# Antibody design against a DUF2190 family protein

The target is a DUF2190 family protein from Negativicutes.

Target sequence: MATAKYIQRGETIDYTPQNDTGYLEVVPLASCIGVATEAIEKGKTGAVSLVGVYELPAATGLAIDVGDAVYWSKSDSCINKTAASNTPAGIAVAAKAEAGTTVLVKIG

Starting antibody Fv, numbered sequentially along each chain: VH: QVQLVQSGAEVKKPGSSVKVSCKASGYTFTNYPIHWVRQAPGQGLEWIGVIVPYDDYIAYNQKFKGRATITADKSTSTAYMELSSLRSEDTAVYYCARLSYDEDYGYQAMDVWGQGTLVTVSS VL: QIQLTQSPSSLSASVGDRVTITCSASSSINSIYWYQQKPGKAPKAWIYKTSILASGVPSRFSGSGSGTDYTLTISSLQPEDFATYYCQQKPYLIATFGGGTKVEIK

Predicted complex (target, then binder):
């Protein structure tokens, strides 16, 4: 009979990046994003948060409403509302004006 | 029709400054960043910097930091790029370009360009 | 700070030839953009996010690549394809261009 084993709360994971990763840099994962809670050298293991509300760079020319599903564009290094070819990031928790450069995102 | 119209060609002496204007029309100026790019004769494209007119966010290529000043006037829908301490190697065509958002694929690209402003630095 | 190296810097080819231009990044990147520029004109956005053709771009153009190595290919060169092609990498609100590849028709 398969059962679960508790390991941790899952708010933060250990992560080993393939490139140097700065403090508070967005870390795109397979189906979500994290945020580095420390600078992590390439090949070293450091802490990445999978939870929280963060102010993240966001596409200009795009209005975002509270509760919108949002995505991280690896190619443009910002949040947008387009799922195709982008990484799910979470939901917006405040409105972003069309001209704005940042958005508050609840990840995780 | 979305347009960026730049100021006319200028001839400058070494050590002086030049200020190039870029007037936007056909869209809401504050909604989109304006980039500045130059091209020396027979050379490639070189990025100078960007302004987001809505909140005056500005970033510069490190090469131009300290010499380039990018500004915007929301009331006239005009961006400006000023380059000081001019040298002969600053002779180039200077372009402004709008960074636009594409909803279908979720990307931003420089898809609207001004006609270019030739700045010639000679004694 | 990423550097982009384009190869070749120029090439000459005949109408109907297959032409391939490369863009190499100094470290791994996620995507590349391509611009076409004709003499005396401003650049035009040509290929987005490595492989997505801009509106009005003929289907003989294609883009591919990943990591450090990216290509633009013209499957059957036409006279109107004479231009210089630039690759661009643009993290949030900043940009870097490659040195350009001039395509000349014999």

Nothing here is measured in a lab: every structure and effect is a computed prediction.

## Design 1: heavy Y54L, heavy Q108N, light N30D

Heavy Y54 in CDR-H2 lies against target A99 and G100. Heavy Q108 in CDR-H3 touches target A59 and hydrogen-bonds to T60 and D76, while light N30 in CDR-L1 bonds to the backbone of target K74. The variant's predicted binding underperforms that of the starting antibody, which remains the current lead.

Heavy L54 loses target G100, heavy N108 keeps only its backbone bond to target D76, and light D30 loses its hydrogen bond. Together these losses may outweigh a new bond from light K49 to target N86.

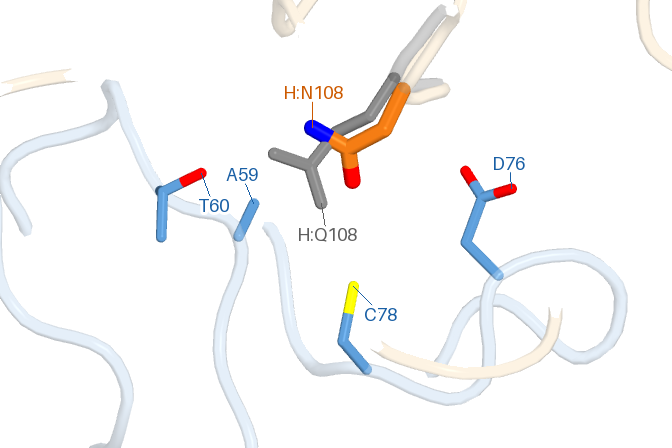
Heavy Q108N, with the old side chain gray, the new one orange, and target A59, T60, D76 and C78 blue. Throughout, dashed lines are the polar contacts of just the one model drawn; only those that persist from model to model count as bonds in the text.

## Design 2: heavy G106S

Heavy G106 in CDR-H3 hydrogen-bonds through its backbone to target N80. Given G106S, the variant is expected to fall far short of the current lead in binding the target.

No reliable complex emerges, so there are no contacts to interpret. Serine may alter the loop's preferred shape without offering a compensating interaction.

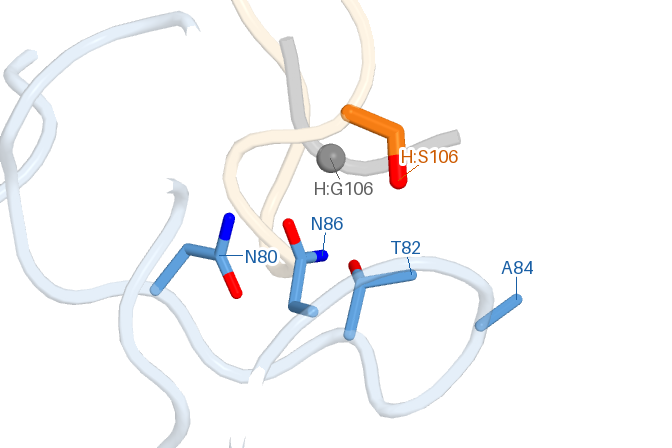
Heavy G106S laid onto the earlier pose, with target N80, T82, A84 and N86.

## Design 3: heavy Y105Q

Heavy Y105 in CDR-H3 only grazes target T82. Consider Y105Q, which is predicted to leave binding about the same.

Glutamine grazes the same residue, suggesting that the aromatic ring contributes little here.

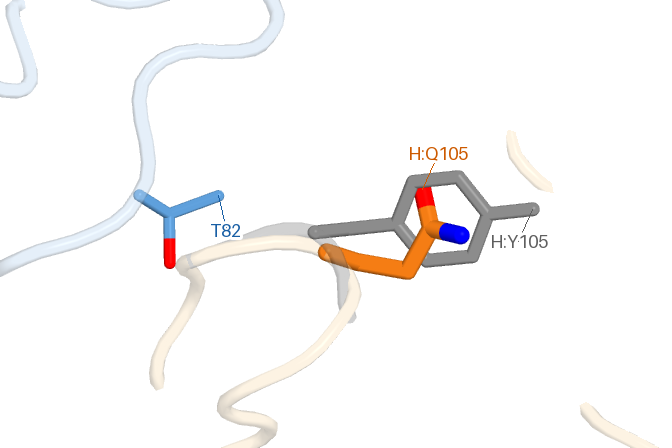
Heavy Y105Q beside target T82.

## Design 4: light Y33V

Light Y33 in CDR-L1 hydrogen-bonds to target D76. The Y33V replacement is predicted to leave the antibody about as able to bind the target.

Valine makes no lasting contact, and heavy Y54 slips off target G100. The lost bond may be dispensable because target D76 has other partners, including a salt bridge with light K90.

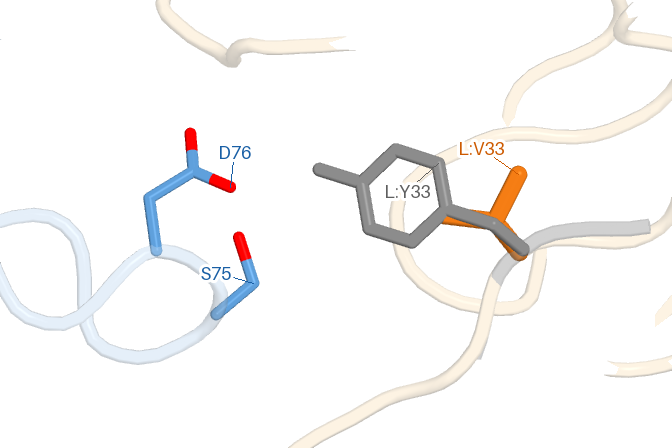
Light Y33V with target S75 and D76.

## Design 5: heavy Q108S

Heavy Q108 reaches target A59 and T60 with its side chain and target D76 with its backbone. The Q108S variant's modelled binding roughly parallels that of the current lead.

Serine keeps only the backbone bond, so glutamine's side-chain contacts appear to add little. Asparagine loses the same contacts in design 1, so that loss alone is unlikely to explain the decline there.

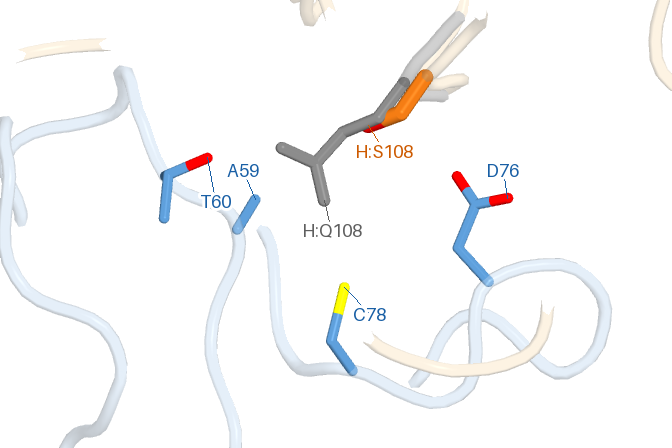
Heavy Q108S with target A59, T60, D76 and C78.

## Design 6: heavy Y107I

Heavy Y107 in CDR-H3 makes only glancing contact with target D76. Given Y107I, the variant is expected to surpass the current lead in binding, and the replacement is carried forward.

Isoleucine's contact is just as faint, so the interface does not explain the gain. A branched aliphatic side chain might better support the loop's bound shape.

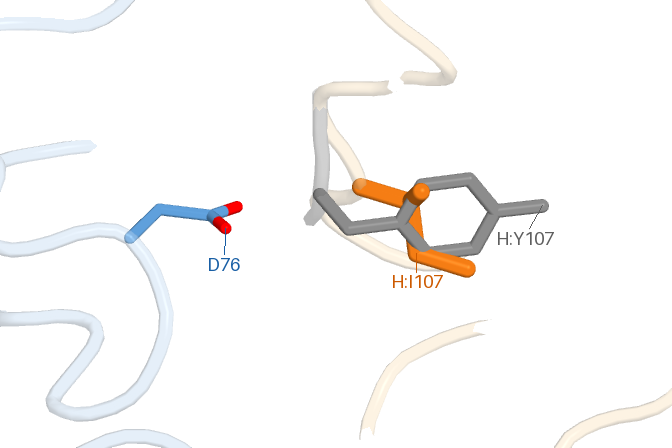
Heavy Y107I near target D76.

## Design 7: heavy T30S, Y32F and Y101K

In CDR-H1, heavy T30 brushes target A99 and heavy Y32 rests on target G61. Heavy Y101 in CDR-H3 covers target A59, G61, L62 and N80. Consider T30S, Y32F and Y101K, which together worsen predicted binding.

Heavy K101 keeps target G61 and forms a salt bridge with target E98, but leaves the rest of the patch. Heavy F32 disengages, heavy S30 changes little, and heavy N31 trades target G61 and E98 for A99. The charge pair probably cannot repay the lost packing, though no single replacement can be blamed.

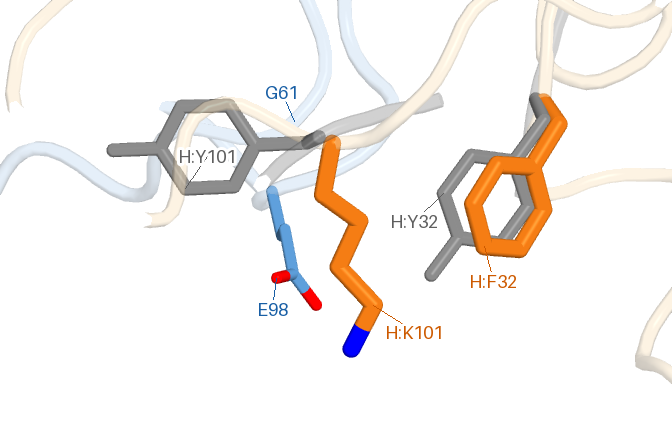
Heavy Y101K and Y32F with target G61 and E98, the old binder laid onto the new pose.

## Design 8: heavy Q108Y, light S27Y, light P91D

Heavy Q108 contacts target A59, T60 and D76. Light S27 in CDR-L1 has no consistent target partner, and light P91 in CDR-L3 skims target D76 and S77. The replacements are predicted to leave the antibody better able to bind, and all three join the current lead.

Heavy Y108 fits against target A59, D76 and C78 and hydrogen-bonds to the backbone and side chain of T60. Heavy Y101 also bonds to target T82. Light Y27 and D91 make little or no contact, so the ring at heavy 108, combining packing with a polar tip, is a plausible but unisolated cause.

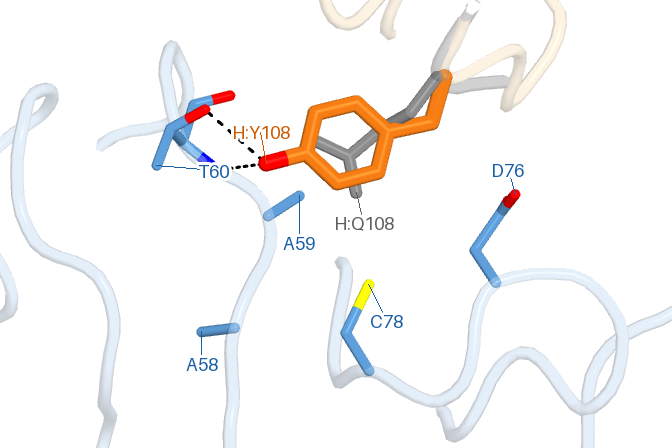
Heavy Q108Y with target A58, A59, T60, D76 and C78.

## Design 9: light Y92R

Light Y92 in CDR-L3 nestles against target P57, A58 and C78 and hydrogen-bonds to the backbones of target A58, D76 and T101. The Y92R variant's computed binding greatly underperforms that of the current lead.

Arginine retains only the contact with target P57 and the bond to T101. A flexible, charged side chain seems a poor substitute for a ring that fills this largely nonpolar site and holds a hydroxyl in position.

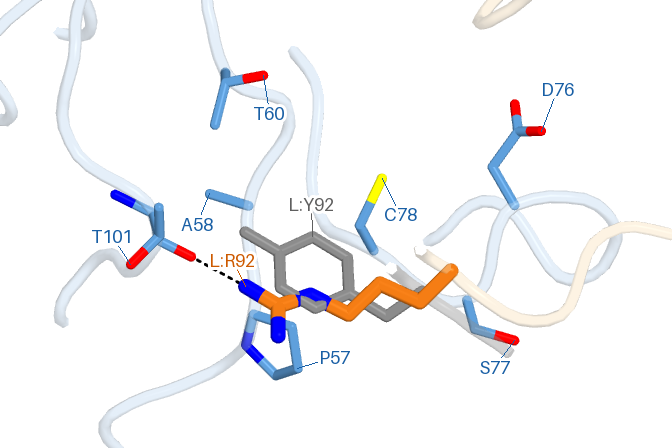
Light Y92R among target P57, A58, D76, C78 and T101.

## Design 10: heavy P33V, heavy Y101D, light D91M

Heavy P33 in CDR-H1 sits against target T60. Heavy Y101 covers target A59, L62 and N80 and bonds to T82, while light D91 grazes target S77. Given these replacements, the variant is expected to fall far short of the current lead in binding.

The prediction yields no trustworthy arrangement. Putting a small acid against target A59 and L62 could be costly, but the other replacements may also contribute.

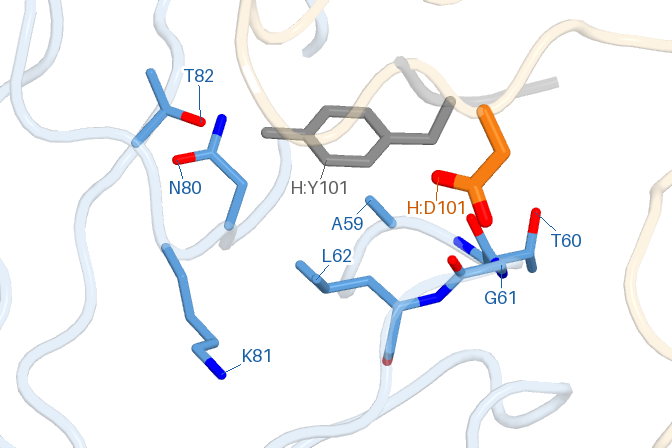
Heavy Y101D laid onto the earlier pose, with target A59, L62, N80 and T82.

## Design 11: heavy V52F, G106A and Y108K

Heavy V52 in CDR-H2 touches target T101, heavy G106 now brushes target D76 and T82, and heavy Y108 engages target A59, T60, D76 and C78. Consider V52F, G106A and Y108K, which together sharply worsen modelled binding.

Heavy F52 spreads across target T60, A99 and T101, and heavy A106 only skims target D76. Heavy K108 holds no stable contact, and heavy N31 and P33 lose their partners. Losing the tyrosine and shifting CDR-H1 are plausible causes, but the effects cannot be separated.

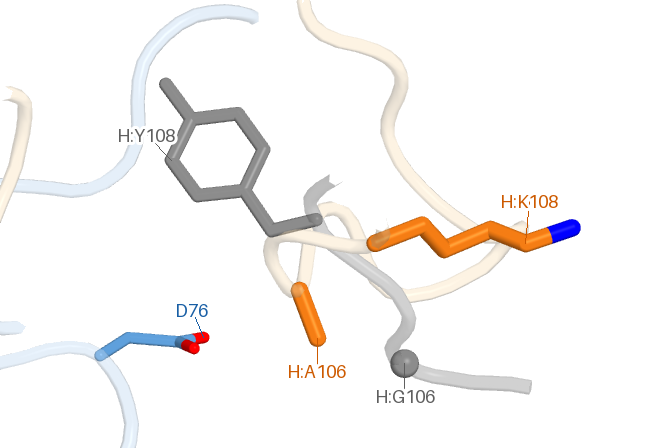
Heavy Y108K and G106A with target D76, the old binder laid onto the new pose.

## Design 12: heavy Y54F

Heavy Y54 lies over target A99 and G100. The Y54F replacement is predicted to leave the antibody about as able to bind.

Phenylalanine keeps target A99 but not G100, while heavy Y32 settles against target G61. The hydroxyl appears unnecessary.

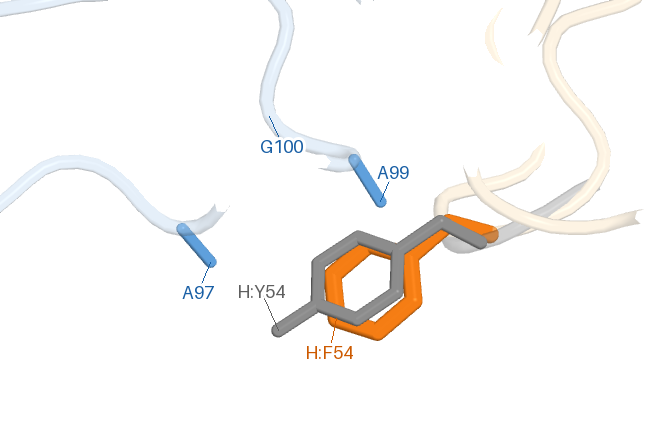
Heavy Y54F with target A97, A99 and G100.

## Design 13: light S31T

Light S31 in CDR-L1 touches target S75. The S31T variant's predicted binding roughly parallels that of the current lead.

Threonine keeps this contact, although light K49 loses its own with target S75. Either small hydroxyl side chain seems adequate.

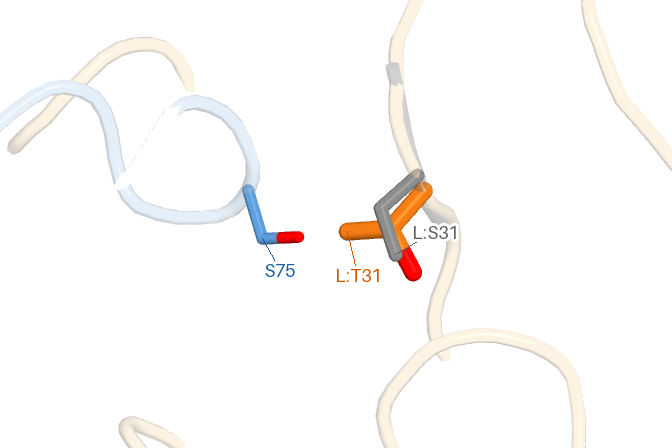
Light S31T beside target S75.

## Design 14: heavy G106D

Heavy G106 lies at the edge of contact with target D76 and T82. Given G106D, the variant is expected to far surpass the current lead in binding, and the replacement is carried forward.

Aspartate hydrogen-bonds to target N80 and N86 and presses against T82. Heavy D55 gains a bond to target T101 and light Y27 reaches target N19, while heavy N31 and Y101 give up some contacts. Asparagine amides are good donors to a carboxylate, which probably outweighs repulsion from nearby target D76. Serine and alanine lack that reach and charge, although they are tried in different sequence backgrounds.

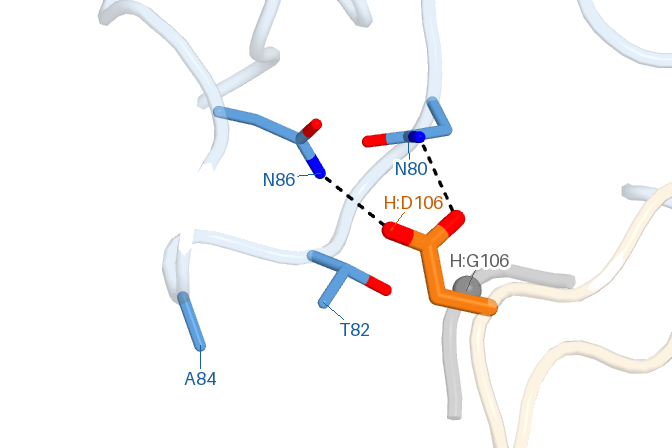
Heavy G106D with target N80, T82, A84 and N86.

## Design 15: heavy E103S

Heavy E103 in CDR-H3 leans on target L62. Consider E103S, which leaves computed binding essentially alone.

Serine only brushes target L62 and T82, suggesting that neither glutamate's length nor its charge matters much.

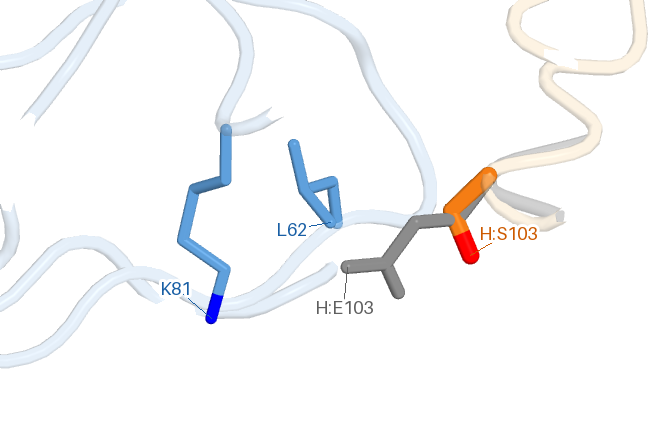
Heavy E103S with target L62 and K81.

## Design 16: heavy D55Q, light S28Y, light N30W

Heavy D55 in CDR-H2 hydrogen-bonds to target T101. In CDR-L1, the backbone of light S28 bonds to target N19, and light N30 touches target K74. These replacements are expected to leave the antibody about as able to bind.

Those contacts persist. Heavy Q55 adds a bond to the backbone of target T101, light Y28 reaches target Q18, and light W30 reaches target P28. The added contacts may be too peripheral and exposed to help.

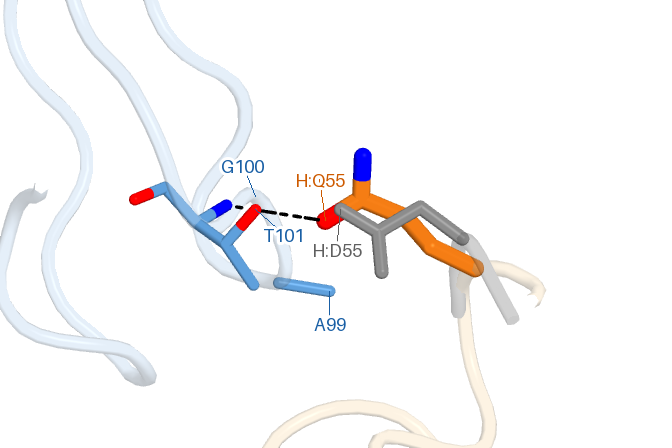
Heavy D55Q with target A99, G100 and T101.

## Design 17: heavy P33Q

Heavy P33 rests its ring against target T60. The P33Q variant's predicted binding underperforms that of the current lead by a wide margin.

Glutamine keeps the contact and adds a hydrogen bond to target T60, while heavy Y54 loses target A97. These changes hardly explain so large a drop. Proline's compact, rigid ring may help shape the binding surface.

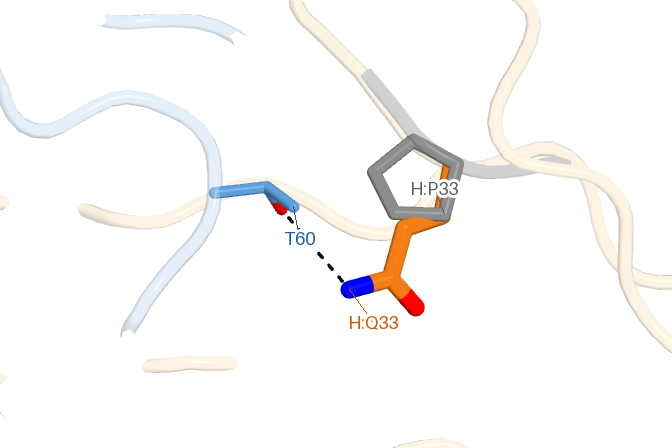
Heavy P33Q beside target T60.

## What the predictions favor

Design 14 is the best overall, with far better predicted binding than the start. It carries heavy G106D, Y107I and Q108Y, and light S27Y and P91D.

Final sequence: VH: QVQLVQSGAEVKKPGSSVKVSCKASGYTFTNYPIHWVRQAPGQGLEWIGVIVPYDDYIAYNQKFKGRATITADKSTSTAYMELSSLRSEDTAVYYCARLSYDEDYDIYAMDVWGQGTLVTVSS VL: QIQLTQSPSSLSASVGDRVTITCSASYSINSIYWYQQKPGKAPKAWIYKTSILASGVPSRFSGSGSGTDYTLTISSLQPEDFATYYCQQKDYLIATFGGGTKVEIK

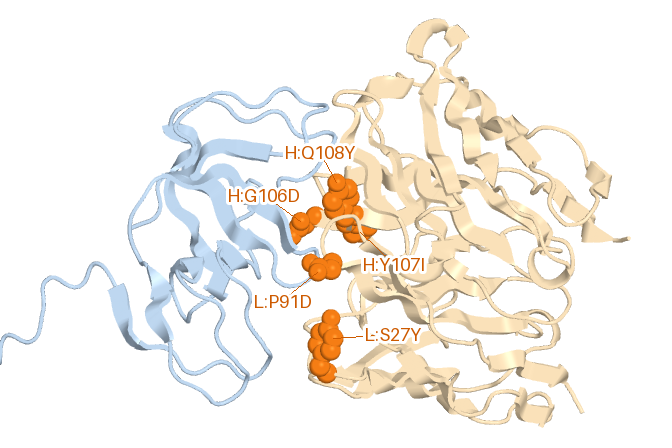
The final complex, with the target pale blue, the binder pale orange and the replaced side chains as orange spheres.

The predictions favor tyrosines against the target's P57–L62 stretch and neighboring C78. Light Y92 has the most direct support, while the evidence for heavy Y101 and Y108 comes from combined replacements. They also favor aspartate at heavy 106, facing target N80 and N86, proline at heavy 33 against target T60, and isoleucine over tyrosine at heavy 107. Light K90 pairs with target D76, but its importance is untested.

Heavy 54, 103 and 105 and light 31 and 33 tolerate the single replacements tried, and the combined enlargement of heavy 55 and light 28 and 30 brings no predicted gain. The models disfavor serine at heavy 106, glutamine at heavy 33, and every variant that exchanges light Y92, heavy Y101 or heavy Y108 for a charged residue.